Side-chain preferences of a minibinder against a VapC9 PIN-like domain-containing protein

Target, VapC9 PIN-like domain-containing protein: MKKILLDANFLTIPYYFRIDIFEEIGKLMEEKYEMVTLDKIVEELERLAKKGGKSGVAAKIGLELIRKKKIKLIKTEGGRTDELIEKIANEDFIVATNDAELRRRLKGKGIKTIYLRAKKHLILG

Starting minibinder: SGMSRLEFYAVAVIEFLLDAGPDDEERRAVNAFRDGVDRAMDEARTPEEAEAAARRMDALFERLPERARRFVEEYAREQ

Co-folded model of the target and the binder:
């Protein structure tokens, strides 16, 4: 079963761009999958939520989506989230992230990504 | 505070759009309201400006479709 690993910046897409990322992921996927994220990504969103403003609103929505969609958490032992994603992701994973540098590194390792293009639609590649 | 009310509106109306299955008219009205809230958060530079903007959004809230208003009011009670 494929695991889609959701990065913090990806979980803010519903607020910023008014896209139902879960519906769009379902359209892209041709096999069974489950959605996961990291405990460190939840912590990142929690910090952003406390700051307030639009980024705080975006983070609050991301946290609600994690809860409502029952997205599973992978426990981590610390470190930067992009490094943890690279360490955890393998051939059973697709990484959902808008971080272009992380995407390039994952592509170099043969790991597919889902990302937002043209501020409008998701791409699997 | 005024800014806190704007942030509450932003979250609450997005929850309506995600959870309540709005029809096209409801979606358009709520998205327009949301655009106003987002603009207010971008433009307010002082607590007084944020409070004035929040009061304007309070008035516009009363003109939203009934389902959206009731949803947001129920959401407020749950917070």
């Amino acid at each position: 079963m494929k695991k889609i690993l959701l990065d913090a910046n990806f979980l803010t897409i519903p607020y910023y761009f008014r896209i139902d990322i879960f519906e769009e992921i379902g359209k892209l996927m041709e096999e069974k999958y489950e959605m996961v994220t990291l405990d460190k990504i939840v912590e990142e969103l929690e910090r952003l939520a406390k700051k307030g403003g639009k980024s705080g609103v975006a983070a609050k929505i991301g946290l609600e989506l994690i809860r409502k969609k029952k997205i599973k958490l992978i426990k981590t032992e610390g470190g930067r989230t992009d490094e943890l994603i690279e360490k955890i992701a393998n051939e059973d994973f697709i990484v959902a992230t808008n971080d272009a540098e992380l995407r390039r590194r994952l592509k170099g390792k043969g790991i597919k990504t889902i990302y937002l293009r043209a501020k409008k639609h998701l791409i699997l590649g | 505070s005024g800014m806190s009310r704007l942030e509450f509106y932003a979250v609450a109306v997005i929850e309506f759009l995600l959870d309540a299955g709005p029809d096209d008219e409801e979606r358009r009205a709520v998205n327009a309201f949301r655009d106003g809230v987002d603009r207010a958060m971008d433009e307010a530079r002082t607590p007084e400006e944020a409070e004035a903007a929040a009061r304007r959004m309070d008035a516009l809230f009363e003109r939203l479709p009934e389902r959206a208003r009731r949803f947001v009011e129920e959401y407020a009670r749950e917070q």

Every structure and binding effect described here came from computation, not experiment.

1. With R34Y+D35W included, the binder was predicted to fall far short of the starting design. On binder helix 2, R34 had hydrogen-bonded to the backbone of target Y15, and D35 had formed a salt bridge with target R18. The mutant could not be placed reliably on the target, so lost charge pairing and added bulk were only possible explanations.

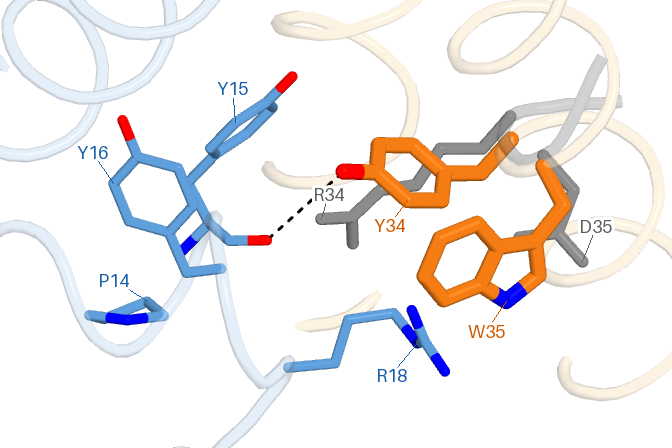
R34Y+D35W near target Y15 and R18, with old side chains in gray, new ones in orange and target residues in blue. Only one of the repeated predictions is pictured each time, with dashes for its possible hydrogen bonds; the description keeps to bonds found in a majority of the models.

2. Given D38Q+D42R, the binder was expected to bind much worse than the starting design. Both helix 2 aspartates had made salt bridges, D38 to target R18 and D42 to target K54. Q38 still hydrogen-bonded to target Y15, now through its backbone, but R42 found no stable partner. Stripping negative charge from beside these basic residues was a plausible cause.

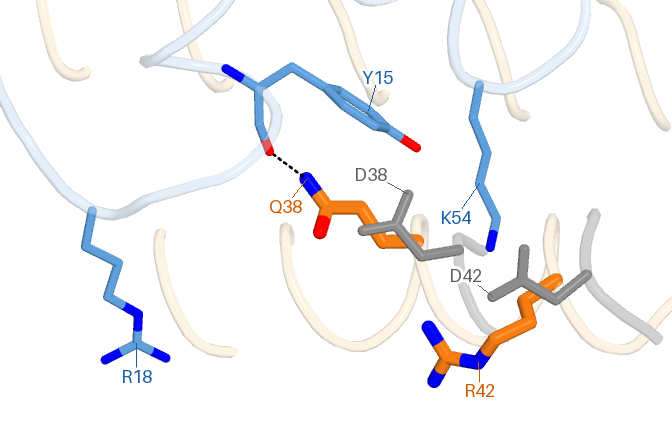
D38Q+D42R with target Y15, R18 and K54.

3. Benchmarked against the starting design, the A10R+D42L mutant ranked far lower for predicted binding. The small A10 on binder helix 1 had rested against target V57, while D42 had paired with target K54. Arginine may have been too large for that spot, but the model gave no trustworthy arrangement in which to check.

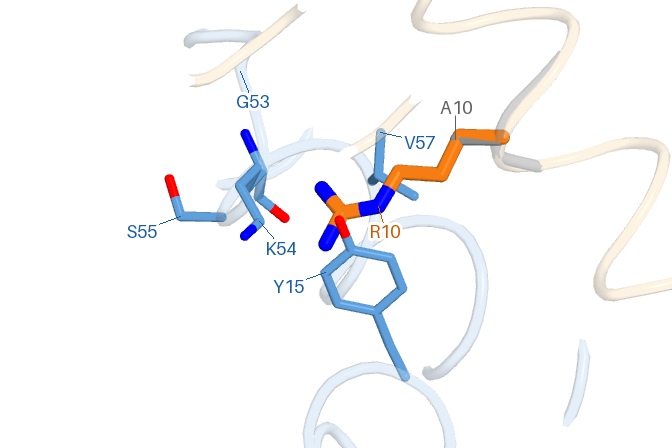
A10R laid onto the earlier design's pose, near target G53, K54 and V57.

4. According to the structural model, I14R+N31Y sharply decreased binding relative to the starting design. Binder I14 had packed against target Y15 and I61, whereas N31 on helix 2 only grazed target R18. No dependable complex emerged. Putting a charge into the hydrophobic contact at position 14 looked the likelier problem, though the two mutations were not separated.

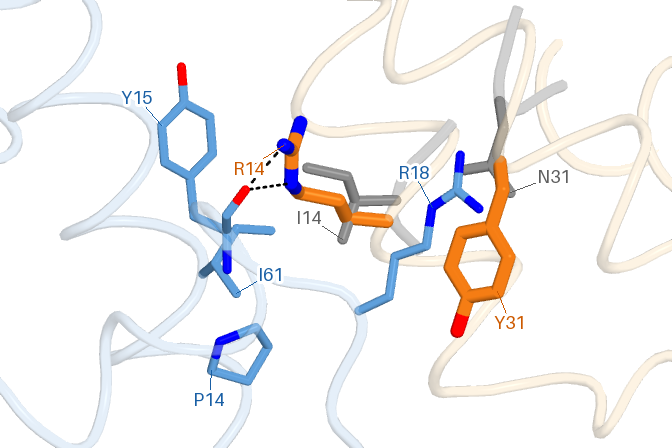
I14R+N31Y with target P14, Y15, R18 and I61.

5. Between the starting design and the L18K+D42F mutant, the better predicted binder was the starting design, by a wide margin. Binder L18 on helix 1 had lightly touched target I61 and L65, nonpolar neighbors that would offer a lysine charge little. Phenylalanine also could not replace the D42 salt bridge to target K54. The mutant's placement was too uncertain to confirm either explanation.

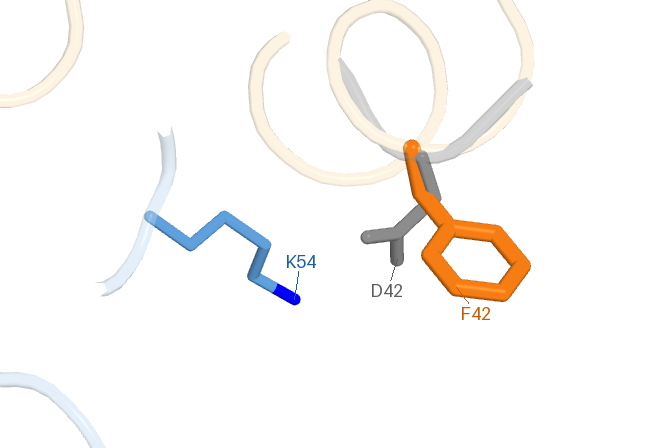
D42F superimposed on the earlier design's pose, beside target K54.

6. M41D+D42H likely disfavored complex formation strongly compared with the starting design. On binder helix 2, M41 had lain against target K54 and V57, next to the D42 salt bridge. Neither replacement held a lasting contact, and binder E7, A10 and V11 each lost some packing. A short, charged aspartate was presumably a poor substitute for methionine's nonpolar reach.

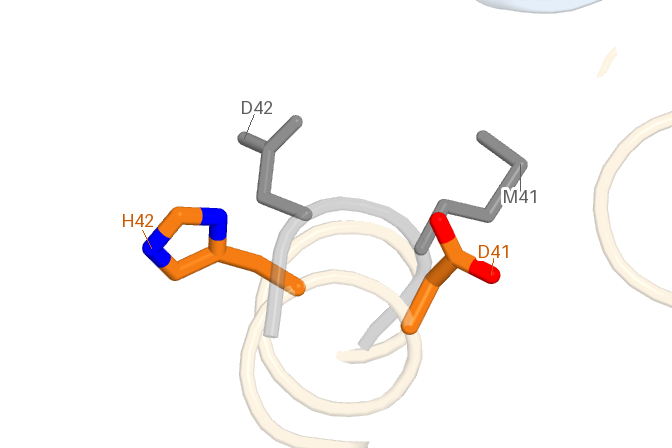
M41D+D42H with the old binder laid onto the new pose and no target residue near enough to draw.

7. As long as it carried R34W+Y75T, the binder was predicted to underperform the starting design badly. W34 packed against target Y15 and R18 but lacked arginine's backbone hydrogen bond, and position 75 on helix 4 lost its faint contact with target E64. Binder L18 gained packing while E7, V11 and D38 each lost some, suggesting that the large ring might have shifted the binder.

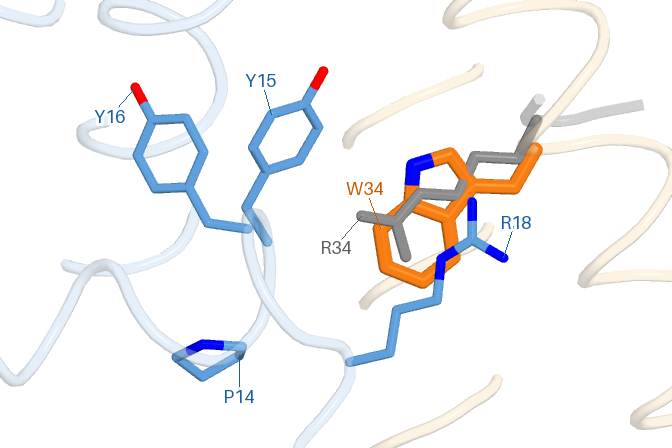
R34W among target P14, Y15, Y16 and R18.

8. With E15D+D38E, the binder was expected to bind the target much less well than the starting design. D15 on helix 1 kept the salt bridge to target K68 and stayed near the like-charged target E64. E38 kept the bridge to target R18 but lost the hydrogen bond to target Y15 and the packing against target K54. Both charges were preserved, so side-chain length apparently mattered at one or both positions.

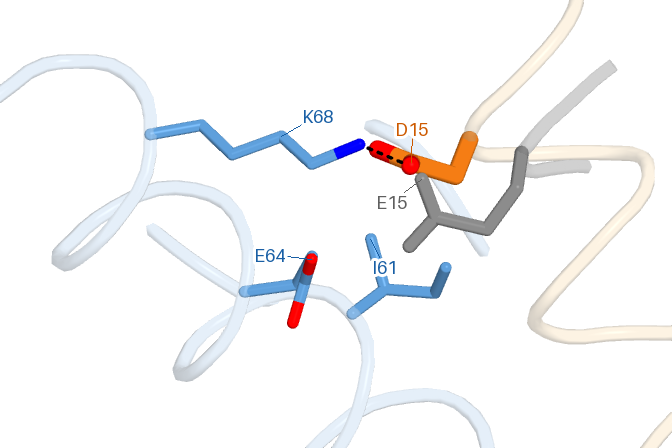
E15D with target I61, E64 and K68.

9. Set against the starting design, the D23T+M41L mutant ranked about equally for predicted binding. Binder position 23, in a loop, had no persistent target contact before or after. L41 retained the packing against target K54 and gave up target V57, which suggested that the latter contact was dispensable. Neither mutation was kept.

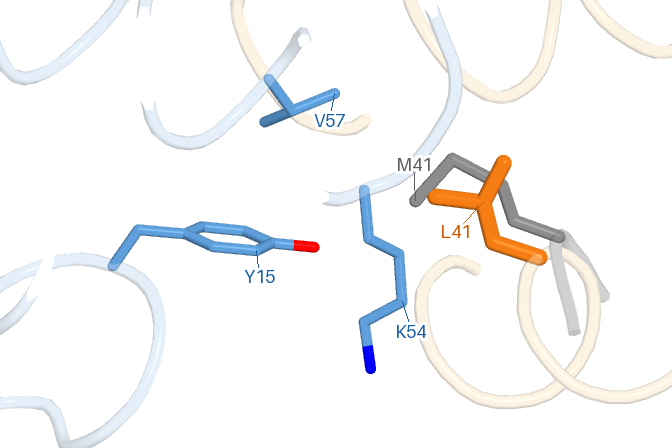
M41L near target Y15, K54 and V57.

10. In the model, L18M+D38A greatly decreased binding compared with the starting design. M18 made firmer contact with target L65, but A38 merely brushed target K54, losing both the hydrogen bond to target Y15 and the salt bridge to target R18. Together with the glutamine and glutamate results, this pointed to a preference for aspartate at binder position 38.

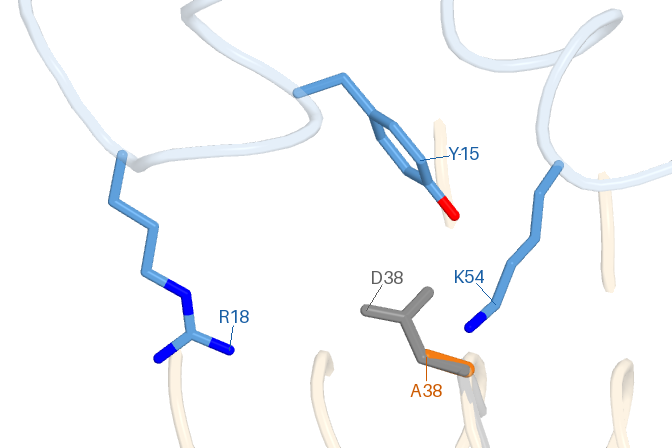
D38A with target Y15, R18 and K54.

11. Of the starting design and the D19L+R34V mutant, the better predicted binder was the mutant. L19 on helix 1 gave up a salt bridge to target K68 but still packed against it. V34 lost the hydrogen bond to target Y15, yet touched target R18 without bringing a positive charge next to it. Binder L18 also settled against target P14, D20 and L65. Less repulsion and broader nonpolar contact may both have helped. This became the best design so far, and both mutations were carried forward.

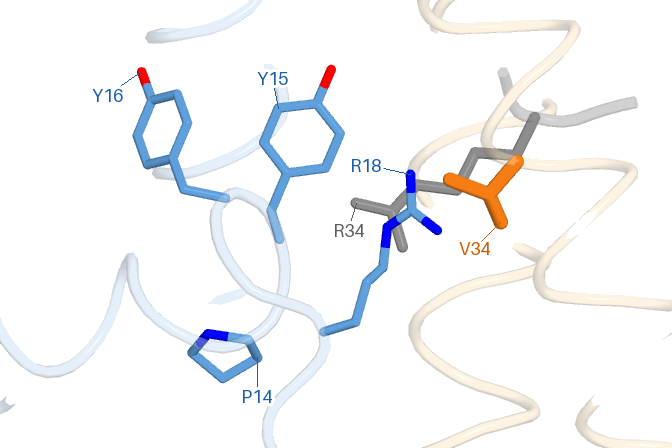
R34V among target P14, Y15, Y16 and R18.

12. E15Y+L19Y likely disfavored complex formation relative to the best design so far. The tyrosine at binder position 15 lay against target E64 and K68 without the former salt bridge, and position 19 moved from target K68 to L65 and K69. Binder D38 also lost its packing against target Y15. Two rings a helical turn apart may have been awkward to accommodate.

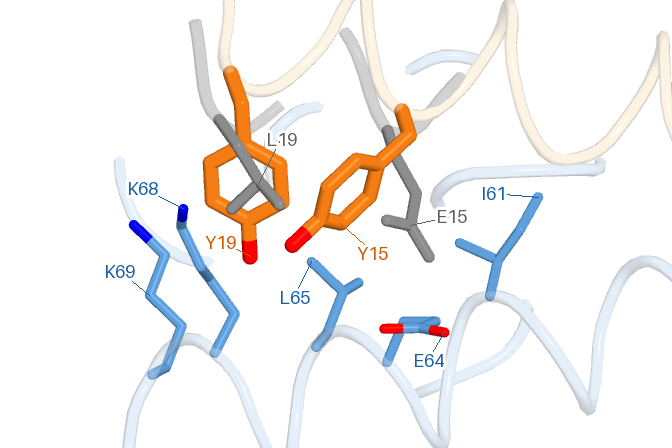
E15Y+L19Y with target E64, L65, K68 and K69.

13. With E15L+N31L included, the binder was predicted to outbind the best design so far. Binder E15 had paired with target K68 but also sat near the negative target E64, whereas L15 packed against target E64 and L65. L31 exchanged hydrogen bonds to target R18 for packing, and binder L18 reached target F22. Nonpolar contact and relief of repulsion seemed to outweigh the lost polar bonds. Both mutations were kept, making this the best design so far.

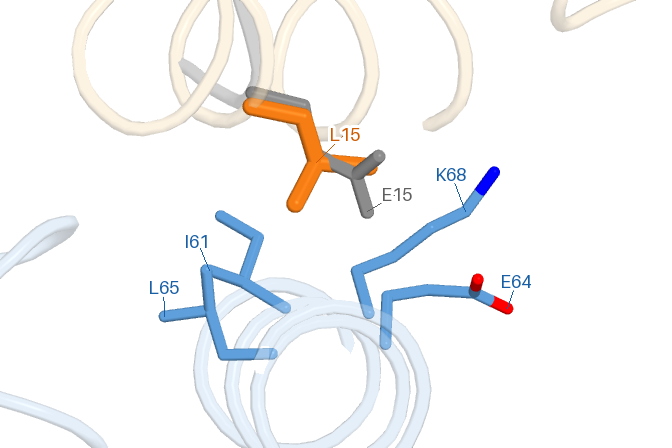
E15L with target I61, E64, L65 and K68.

14. Given E7L+V34Y, the binder was expected to bind far worse than the best design so far. L7 on helix 1 still touched target V57 but could not make glutamate's hydrogen bond to the backbone of target G53. Y34 added contact with target Y15, while binder I14 lost that same partner and binder L31 lost target R18. The ring may have displaced its neighbors, consistent with the earlier aromatics at position 34.

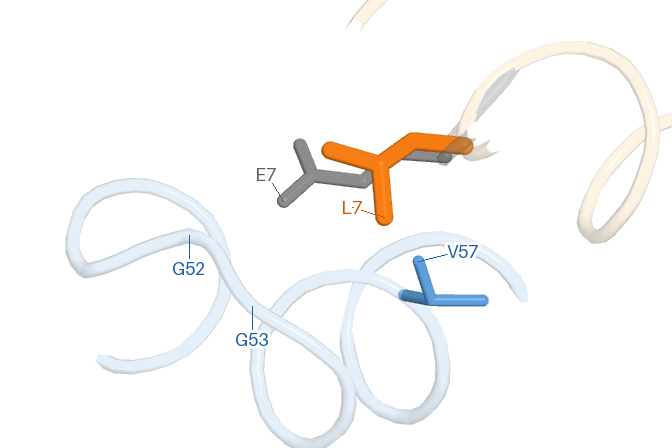
E7L near target G52, G53 and V57.

15. Benchmarked against the best design so far, the D42K+E78D mutant ranked about level for predicted binding. Binder D42 had formed a salt bridge with target K54, and E78 on helix 4 another with target K68. Both disappeared, so they seemed to contribute little in this design. That also cautioned against blaming position 42 alone for the earlier losses. The pair was not retained.

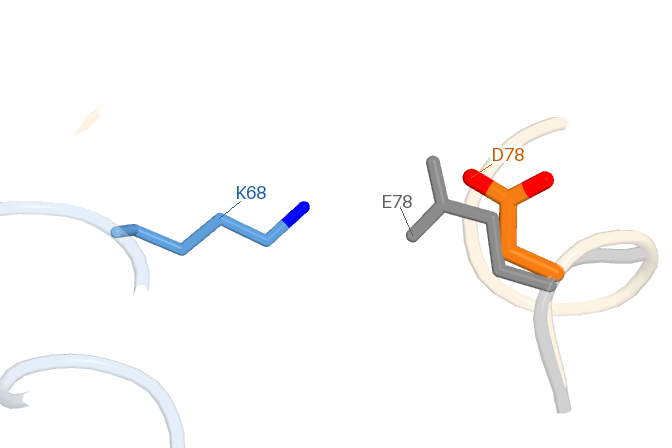
E78D beside target K68.

16. According to the model, L31N+A44V left binding essentially where the best design so far had it. The restored N31 hydrogen-bonded to target R18 in place of leucine's packing, and binder loop position 44 made no regular contact either way. Position 31 therefore appeared to accept both residues, implying that E15L supplied most of the gain in mutant 13. The design kept L31 and A44.

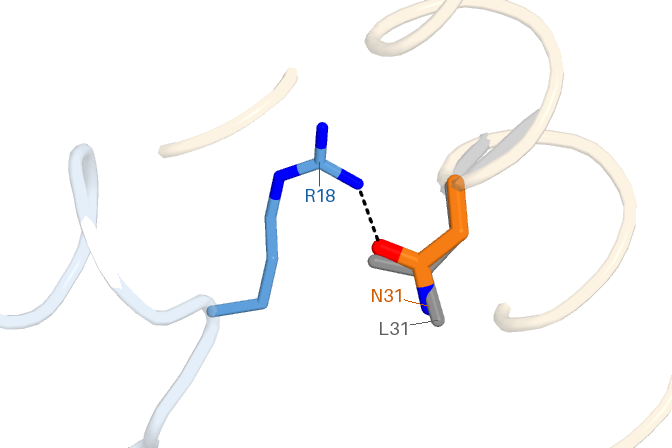
L31N beside target R18.

17. Between the best design so far and the L15A+D42L mutant, the stronger predicted binder was the former. A15 no longer reached target E64 or L65, and L42 lost the salt bridge to target K54, against which binder D38 also stopped packing. Since mutant 15 had tolerated losing that bridge, shortening L15 was the more probable cause.

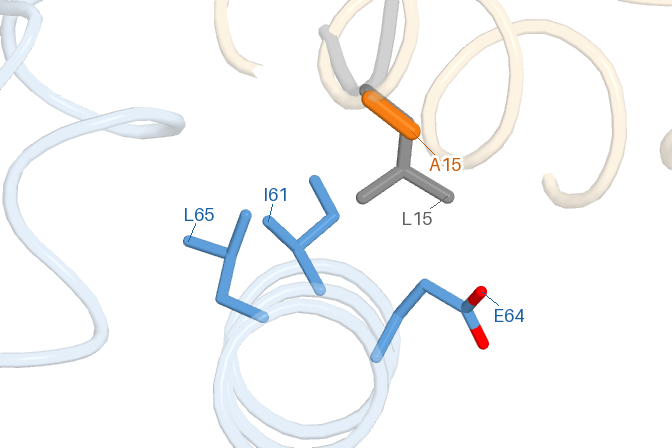
L15A with target I61, E64 and L65.

18. V11A+M41L likely left complex formation about as favorable as in the best design so far. V11 on binder helix 1 had touched target V57, K60 and I61, of which alanine kept only I61. Binder L15 picked up contact with I61 too, perhaps compensating, and L41 packed against target K54 as methionine had. Neither mutation was adopted.

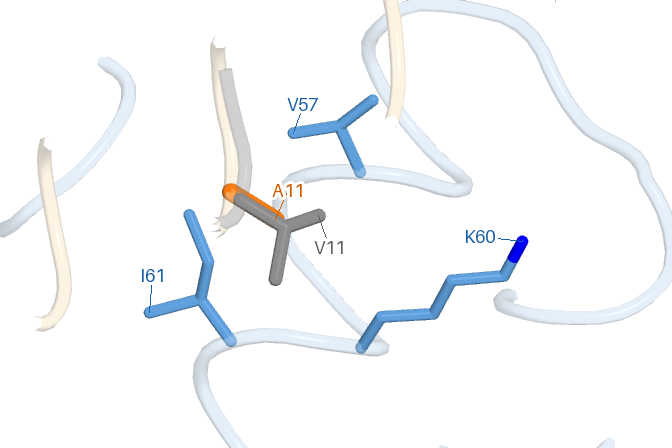
V11A with target V57, K60 and I61.

19. As long as it carried V11A+E78R, the binder was predicted to track the best design so far closely. A11 again kept only target I61, which binder L15 also reached. R78 replaced a salt bridge to target K68 with a like charge nearby, and the contacts did not explain why that cost so little. These mutations were not kept either.

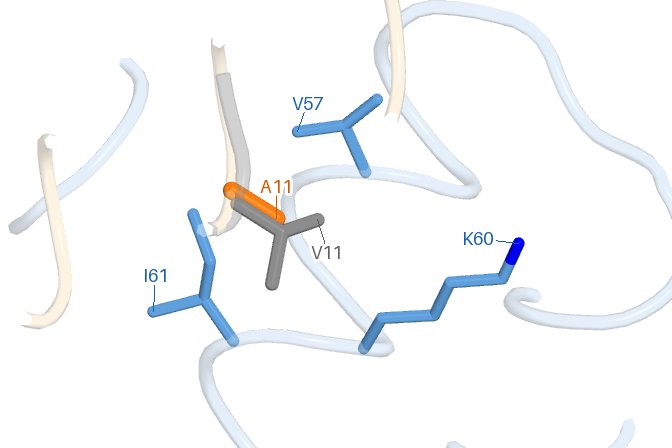
V11A near target V57, K60 and I61.

The best design overall was mutant 13, which carried E15L+D19L+N31L+R34V. It ranked far above the starting design for predicted binding, and its interface was modelled with confidence.

Final sequence: SGMSRLEFYAVAVILFLLLAGPDDEERRAVLAFVDGVDRAMDEARTPEEAEAAARRMDALFERLPERARRFVEEYAREQ

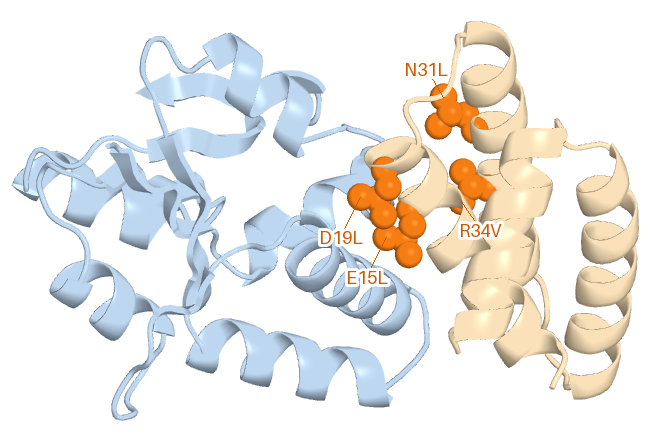
The whole final complex, with the target in pale blue, the binder in pale orange and side chains that differ from the start as orange spheres.

Taken together, the predictions favored a largely aliphatic face on binder helix 1. I14 covered target P14, Y15 and I61, while leucines at 15, 18 and 19 gathered around target L65. Nonpolar side chains appeared to suit even the area by target E64 and K68, whose methylene groups can offer packing surface. Binder E7 added a hydrogen bond to the backbone of target G53.

On binder helix 2, the predictions favored a compact, uncharged valine at 34 and aspartate at 38, which linked target Y15 and R18, with binder D35 also pairing with R18. Position 41 accepted methionine or leucine and position 31 asparagine or leucine. In the improved design, position 11 tolerated alanine, and the salt bridges from 42 and 78 appeared optional.

The changes to avoid, on these predictions, were aromatic rings at binder position 34, replacement of D38, positive charges at 10, 14 or 18, aspartate at 41, and trimming L15 to alanine. Because every mutant carried two mutations, each of these single-position preferences remained an inference.